Side-chain recognition between a nanobody and an Acinetobacter prefix-like domain

Target, from an Acinetobacter BapA/Bap/LapF family prefix-like domain-containing protein: MKEIQLINKKTKEKIQLNADTVRIDQSSIVKIKISKSDIVQMSQDGTNLILVLRNGERLVVENFYANNHEGLMSSLVIEEQSGTLYWFDEVTKQYKQISRTDTFFKDRYIITIFLISCRKLGVDSDWYIAHWWSCSDRQW

Starting nanobody: QVQLQESGGGLVQAGGSLRLSCAASGSISSNPVMTWYRQAPGKQREWVATMNSQGNLWYASSVEGRFTLSRDNAKNTVYLQMNSLKPEDTAVYYCNLADTSGTYWGQGTQVTVSS

The predicted pose of the binder on its target:
């Protein structure tokens, strides 16, 4: 059993759990109280995140990779015993130290909502962050 | 389903060596992690060593430098080479496999180290 906090990315509601398996219904920050060095394997099974720990324990986050309606993704944060927080960047496959989840994910949520809004207006999604001022076909 | 079969246990004098084998059969899902545990009579089960799907290795401090994990992918077999054995290493040794579908255990093999 691991201490897990789920923080809903839209509503900011928090749920505190002790579990080996959790299911998320909406895109969330999944904060797990473990040492990041204990995670020896990270895997995806369908929409589920599978963590295997050094001692062979298996931790499952169901629907972690499920797209929220508009592509808003869930995020993994590891809380060390010291209280130090590490965000796992799925693109680089690297941990990045962060100070607070509310500050760090506020900026990333704004960027994600901007890109979703551009897609709804018919802007080519390949026109990502480098062109984020041009949600329409007009440049600024 | 995955089945695990340990072998290679037995009686050995202190300072000797044994090689344990864990053969996996059945439908292994993605990213298997193989782990060795041991349990002495009346004691809690103790983690010994782990190999992840990429071949990275982790050892308990009590065995580091004396035990070595390796694998033969063609045989779906992981080996635990145990050197410089001590009476304190006497236990039933268990193999575990964790993949994306679940967790599986072997039946165990007895290792007895006499003085």
């Amino acid at each position: 059993m691991k201490e897990i906090q789920l923080i809903n990315k839209k509503t900011k509601e928090k749920i505190q759990l002790n579990a080996d398996t959790v299911r998320i219904d909406q895109s969330s920050i999944v904060k797990i109280k473990i040492s990041k060095s204990d995670i020896v394997q990270m895997s995806q099974d369908g929409t589920n995140l599978i963590l295997v720990l050094r001692n062979g324990e298996r931790l499952v986050v169901e629907n972690f990779y499920a797209n929220n309606h508009e592509g808003l993704m869930s995020s993994l944060v590891i809380e060390e015993q010291s209280g130090t927080l590490y965000w796992f960047d799925e693109v680089t496959k690297q941990y990045k130290q962060i100070s607070r989840t509310d500050t760090f994910f506020k900026d990333r949520y704004i960027i994600t909502i901007f890109l979703i809004s551009c897609r709804k207006l018919g802007v080519d999604s390949d026109w990502y962050i480098a062109h984020w001022w041009s949600c329409s076909d007009r440049q600024w | 389903q995955v089945q695990l079969q340990e072998s290679g246990g037995g009686l050995v004098q202190a300072g000797g060596s044994l090689r344990l084998s864990c053969a996996a059969s059945g439908s292994i899902s993605s990213n298997p992690v193989m782990t060795w545990y041991r349990q002495a009579p009346g004691k809690q089960r103790e983690w010994v060593a782990t190999m992840n799907s990429q071949g990275n290795l982790w050892y308990a401090s009590s065995v580091e430098g004396r035990f070595t994990l390796s694998r033969d992918n063609a045989k779906n077999t992981v080996y635990l080479q145990m050197n410089s054995l001590k009476p304190e290493d006497t236990a039933v040794y268990y193999c575990n496999l964790a993949d994306t579908s679940g967790t599986y255990w072997g039946q165990g093999t007895q290792v007895t180290v006499s003085s």

The site comprised the target's strand residues Val40, Gln41, Ser43, Gln44, Asp45, Ile50, Val52, Gly56, Glu57 and Arg58, and loop residues Arg54 and Asn55. All three nanobody CDRs touched it, as did framework Tyr37 and Trp47. Numbering is sequential along each chain, not by an antibody scheme. All structures were modelled, and every binding effect is a prediction drawn from them, not a measurement.

1. The first variant had arginine in place of Ser30 and aspartate in place of Asn31, both in CDR1. Ser30 had lacked a steady contact, while Asn31 had packed against target Gln41 and Ser43 and hydrogen-bonded to the latter. The pair was predicted to boost binding, and the variant became the working design. Arg30 formed a salt bridge with target Asp45 and a hydrogen bond to the Gln44 backbone, Asp31 kept its predecessor's contacts, and binder Thr100 gained packing on target Ile50. The long cationic side chain probably helped by reaching an acid that serine could not, though neither mutation was tested alone.

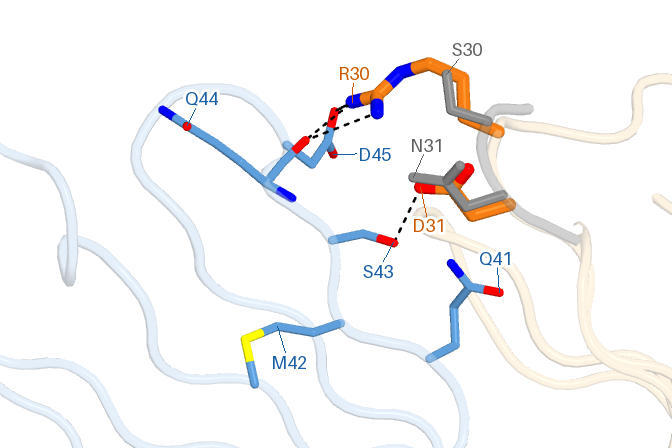
Arg30 and Asp31 are shown with target Gln41 through Asp45, with old side chains gray, new ones orange and target residues blue. These views use one predicted model apiece and draw its polar contacts as dashes; some don't hold up in repeat predictions, and the text doesn't count them.

2. Methionine was put in place of Arg30, tyrosine of Ser53 (CDR2), isoleucine of Ser101 and proline of Gly102 (both CDR3). Arg30 had held target Gln44 and Asp45, Ser53 had hydrogen-bonded to Gln41, and the other two had grazed Arg58. Relative to the working design, the set seemed in the model to disfavor complex formation. Ile101 packed on target Asn48, Ile50 and Val60 and bonded through its backbone to Asp45. However, Met30 made no steady contact, position 53 lost its side-chain hydrogen bond, and Asp31 let go of target Ser43. The polar losses apparently outweighed the new packing.

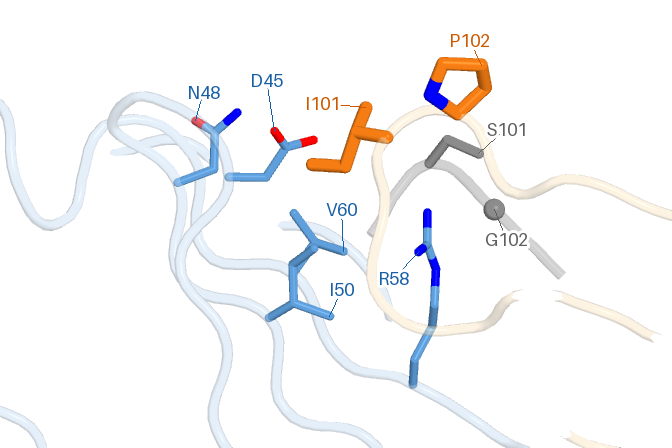
Ile101 and Pro102 are shown with target Asp45, Asn48, Ile50, Arg58 and Val60.

3. This variant had serine in place of both Arg30 and Thr35, and aspartate in place of Ser101. Arg30 had paired with target Asp45, Thr35 in CDR1 had brushed target Arg54 through Gly56, and Ser101 had brushed Arg58. The predicted interaction was greatly weakened, and no reliable complex emerged. Losing the salt bridge may have contributed, but the starting nanobody had docked with Ser30, so the other mutations probably mattered too.

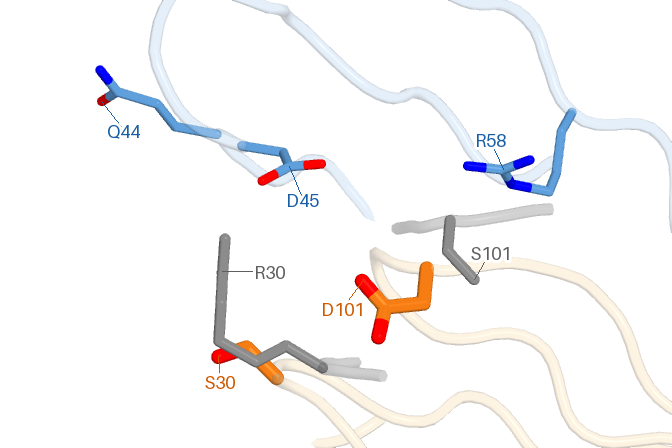
Ser30 and Asp101 are shown with target Gln44, Asp45 and Arg58.

4. Serine was introduced in place of Asp31, tryptophan of Thr35, glutamate of Trp58 (CDR2) and tyrosine of Gly102. Asp31 had engaged target Gln41 and Ser43, Trp58 had lain against Val40 and Arg54, and the other two had made only glancing contact. The computed verdict was severe impairment, with the binding orientation left uncertain. Glutamate gave up an aromatic surface, and tryptophan may have been too large beside the target's Arg54 loop.

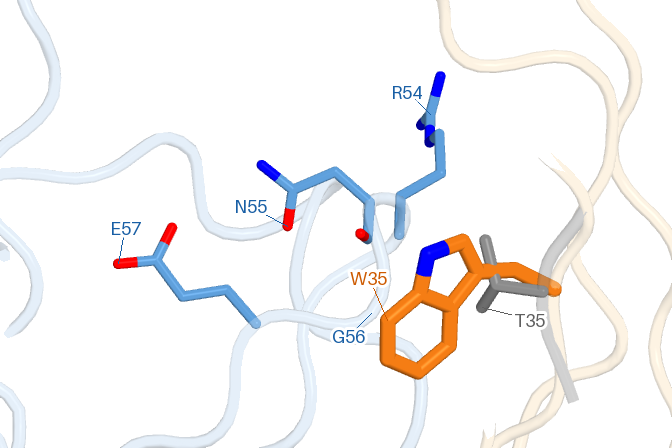
Trp35 is shown with target Arg54, Asn55, Gly56 and Glu57, with the variant laid onto the earlier design's pose.

5. Threonine stood in place of both Arg30 and Gly102, serine in place of Val33 (CDR1), and glutamine in place of Ser53. Val33 had packed on target Val40, Gln41 and Val52, Arg30 and Ser53 had bonded along that same strand, and Gly102 had skimmed Arg58. Swapped into the working design, these mutations were predicted to impair binding heavily. No dependable arrangement was found. A polar serine plausibly suited the target's valines poorly, but its effect could not be separated from the rest.

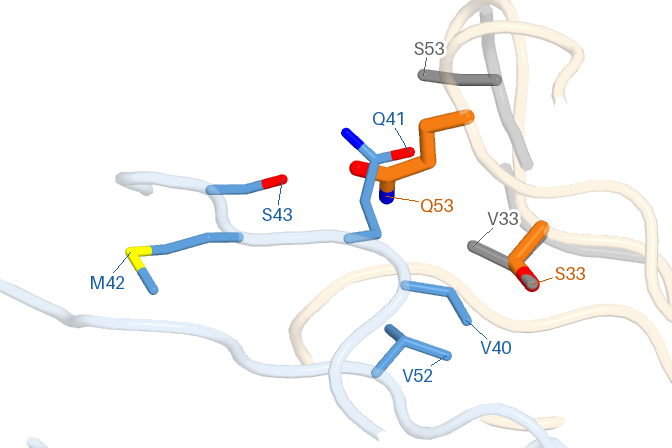
Ser33 and Gln53 are shown with target Val40 through Ser43 and Val52, with the variant superposed on the earlier pose.

6. CDR3 received alanine in place of Thr100 and glutamate in place of Gly102. Thr100 had packed on target Asp45 and Ile50 and bonded through its backbone to Arg58, which Gly102 had only skirted. The pair seemed, by prediction, to disfavor complex formation strongly, and the nanobody could not be placed with confidence. Alanine offered less packing surface, while replacing glycine may have restricted the loop's shape.

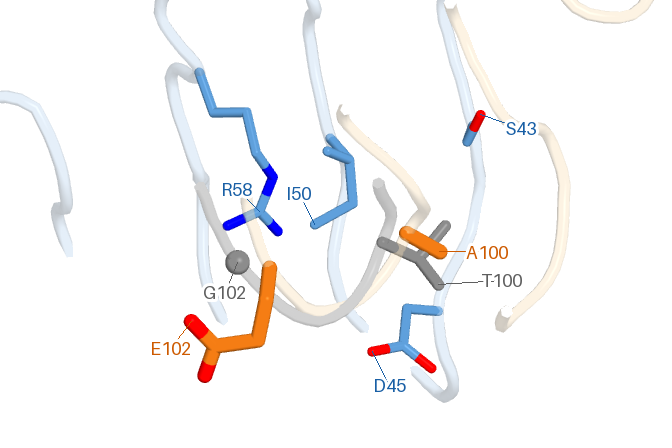
Ala100 and Glu102 are shown with target Ser43, Asp45, Ile50 and Arg58.

7. Lysine was put in place of Arg30, leucine of Val33, arginine of Ser53 and serine of Gly102. The old residues had, respectively, paired with target Asp45, packed around Val52, bonded to Gln41 and grazed Arg58. The modelled interaction was much weakened, with no trustworthy orientation. Charge at 30 and hydrophobicity at 33 were both conserved, so shape may have mattered, as may the added bulk at 53 or the lost glycine.

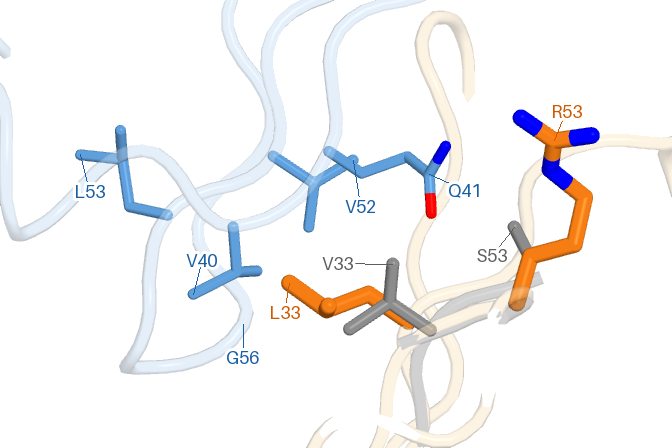
Leu33 and Arg53 are shown with target Val40, Gln41, Val52, Leu53 and Gly56, with the variant overlaid on the earlier pose.

8. This variant carried arginine in place of Asn52 in CDR2 and leucine in place of Gly102. Asn52 had hydrogen-bonded to the backbone of target Val40, while Gly102 had lain at the fringe of Arg58. The computed verdict was a large impairment, and the docking was unresolved. Arginine was perhaps too long to reproduce the short amide's bond, although the glycine substitution again confounded the reading.

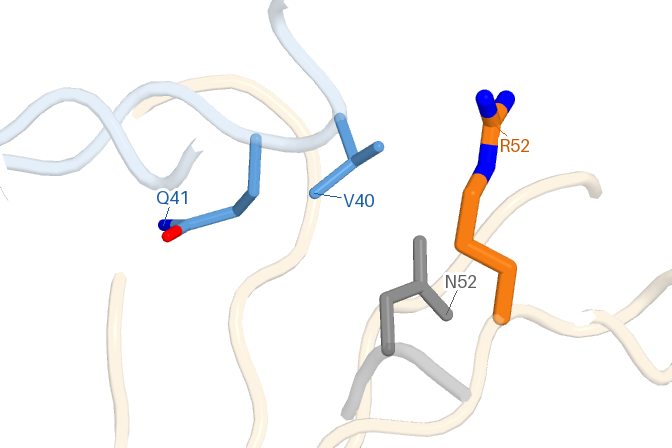
Arg52 is shown with target Val40 and Gln41.

9. Tyrosine was introduced in place of Trp58, and serine in place of both Asp99 and Thr103 in CDR3. Trp58 had covered target Val40 and Arg54, Asp99 had bonded through its backbone to Arg58, and Thr103 had scarcely reached that residue. Together the mutations were predicted to impair binding greatly. Tyr58 touched only Val40, which binder Val33 no longer packed against. Ser99 kept the backbone bond, binder Tyr37 gained one to target Gly56, and Ala98 packed on target Arg58. These modest shifts did not explain so large a drop.

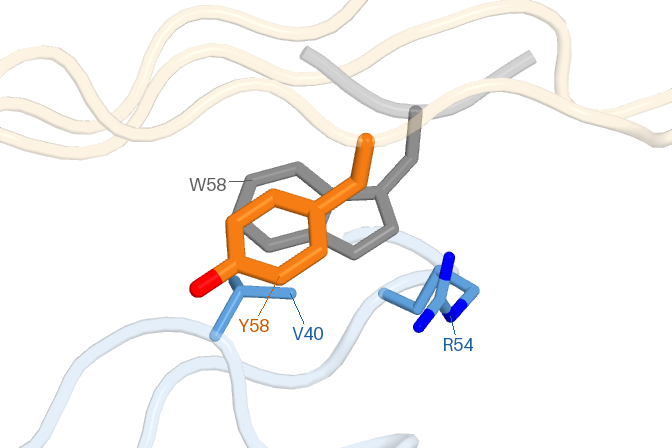
Tyr58, in place of tryptophan, is shown with target Val40 and Arg54.

10. Tyrosine in place of Trp58 and serine in place of Asp99 were combined with aspartate in place of Gln54 and lysine in place of Leu57. The latter two CDR2 residues had lacked steady contacts, whereas Trp58 had met target Val40 and Arg54, and Asp99 had met Arg58. The set seemed in the model to favor complex formation, and this became the working design. Tyr58 now packed on both Val40 and Arg54, Ser99 kept its backbone bond, and binder Thr35 settled against target Gly56, though Val33 left Val40. Asp54 only grazed target Gln41 and Lys57 made no lasting contact, so any help from them was presumably indirect. The contrast with variant 9 suggested that the shared mutations depended on context.

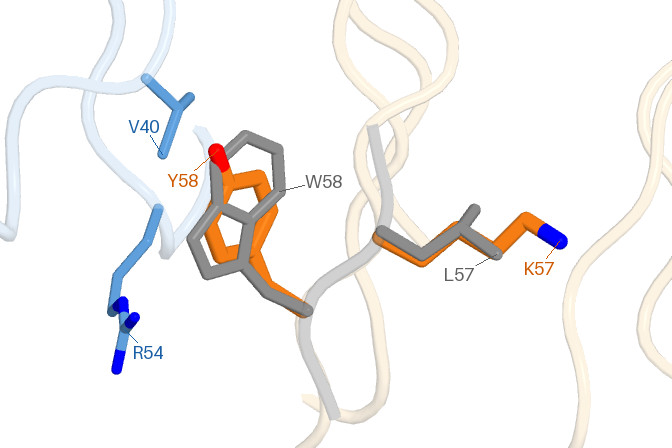
Tyr58 and Lys57 are shown with target Val40 and Arg54.

11. Methionine stood in place of Asp31 and threonine in place of Ser53. These residues had hydrogen-bonded to target Ser43 and Gln41, respectively. The predicted interaction was sharply weakened, and no credible complex was obtained. Methionine could not replace the carboxylate as a partner for a hydroxyl, and threonine's extra methyl may have crowded Gln41.

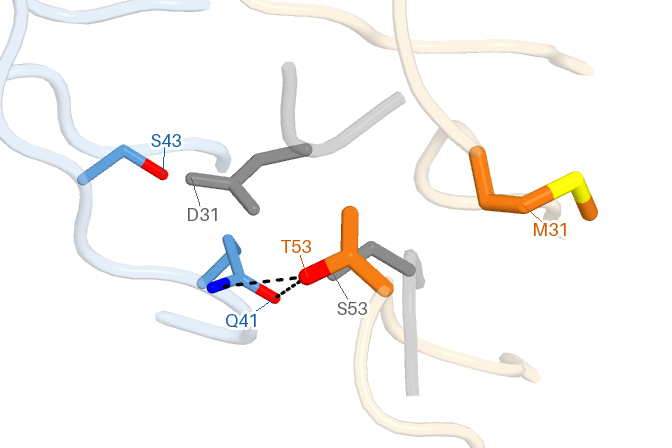
Met31 and Thr53 are shown with target Gln41 and Ser43.

12. Asparagine was put in place of both Asp31 and Ser53, and aspartate in place of Ser99. The old residues had bonded to target Ser43, Gln41 and Arg58, in that order. The computed verdict was again severe impairment, without a settled orientation. Since Asn31 and Asp99 had both belonged to the well-placed starting nanobody, suspicion fell on the larger residue at 53, though it was not isolated.

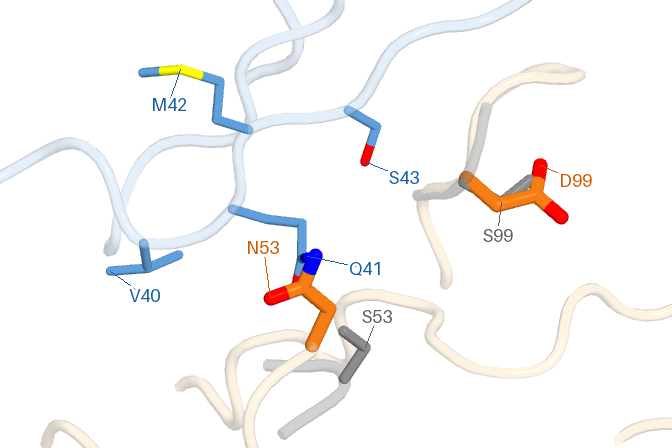
Asp99 and Asn53 are shown with target Val40 through Ser43, with the variant laid onto the earlier pose.

13. Four starting residues returned: serine in place of Arg30, asparagine of Asp31, glutamine of Asp54 and aspartate of Ser99. The outgoing residues had contacted the target's strand from Gln41 to Asp45 or, for Ser99, Arg58. The reversions were predicted to impair binding substantially. Asn31 and Asp99 retained their hydrogen bonds, but Ser30 lost hold of target Gln44 and Asp45. Packing also lapsed between binder Thr35 and target Gly56, Tyr58 and Arg54, and Thr100 and Ile50. The loss of the salt bridge and the looser fit were the likely causes.

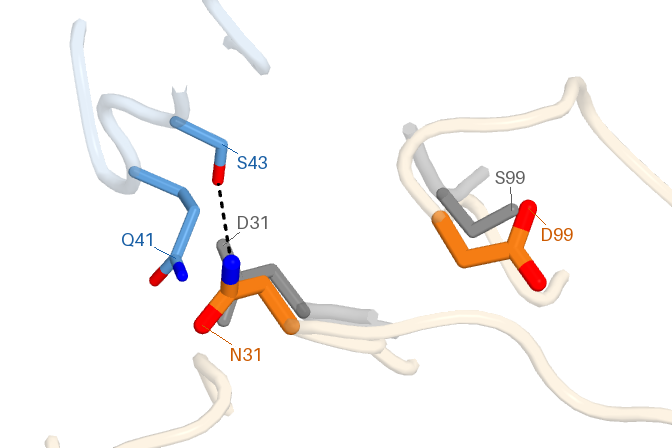
Asn31 and Asp99 are shown with target Gln41 and Ser43.

14. CDR1 received glycine in place of Ser29 and isoleucine in place of Met34, and CDR3 received serine in place of Thr103. Only Thr103 had touched the target, lightly, at Arg58. The set seemed, by prediction, to favor complex formation, and it was carried into the working design. The mutated residues gained no contacts, but binder Ala98 packed on target Arg58, while Thr50 lost packing on Arg54. A subtle adjustment of the loops was possible, but the contacts gave no clear explanation.

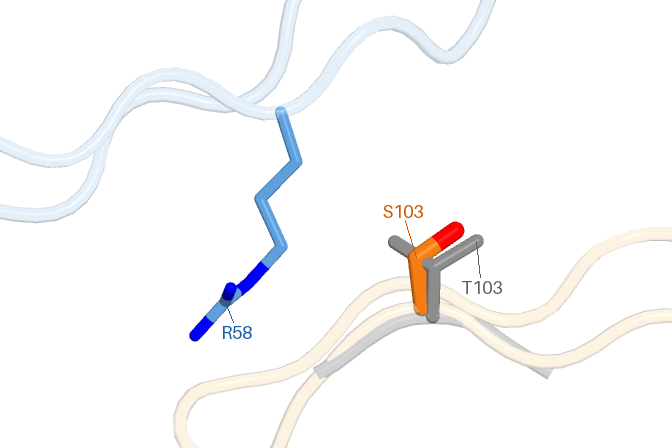
Ser103 is shown with target Arg58.

15. Lysine was introduced in place of Arg30 and aspartate in place of Thr100. Both old residues had touched target Asp45, with Arg30 also reaching Gln44 and Thr100 reaching Ile50 and Arg58. The modelled interaction was greatly weakened, and the nanobody's placement became unreliable. Aspartate probably suited neither the like-charged Asp45 nor the hydrophobic Ile50, and lysine may have been unable to span arginine's two partners.

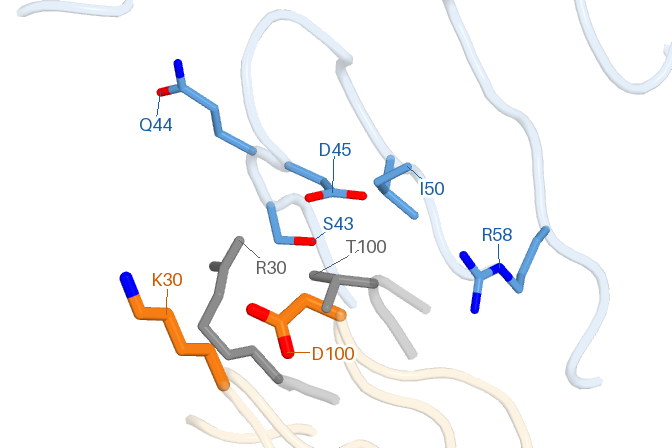
Asp100 and Lys30 are shown with target Ser43, Gln44, Asp45, Ile50 and Arg58.

The best design was variant 14, which accumulated the mutations of variants 1, 10 and 14. It was predicted to bind far better than the starting nanobody, through a confidently modelled interface.

Final nanobody: QVQLQESGGGLVQAGGSLRLSCAASGSIGRDPVITWYRQAPGKQREWVATMNSDGNKYYASSVEGRFTLSRDNAKNTVYLQMNSLKPEDTAVYYCNLASTSGSYWGQGTQVTVSS

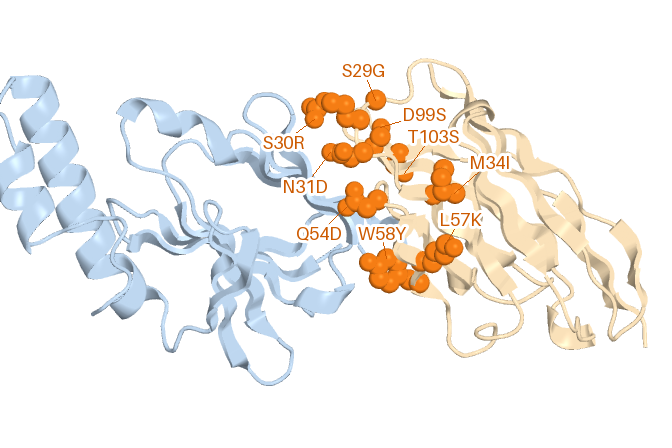
The whole final complex is shown with the target pale blue, the binder pale orange and side chains that differ from the start as orange spheres.

The predictions favored a binder that lined the target's Val40 to Asp45 strand with polar groups: arginine at 30 for Gln44 and Asp45, aspartate at 31 for Ser43, asparagine at 52 for the Val40 backbone, and a small serine at 53 for Gln41. Packing came from a compact valine at 33 against target Val52, an aromatic ring at 58 against Val40 and Arg54, and a neutral threonine at 100 against Asp45 and Ile50. Binder Tyr37, Trp47 and Thr50, never varied, bonded to the backbone of target Arg54 and Asn55, while the CDR3 backbone at 99 and 100 held target Arg58.

The predictions argued against replacing binder Arg30, even with lysine, enlarging Ser53, putting an acid at 100, or replacing Thr35 or Gly102. Because every variant combined several mutations, these cautions rested on recurring patterns and chemical inference, not on isolated effects.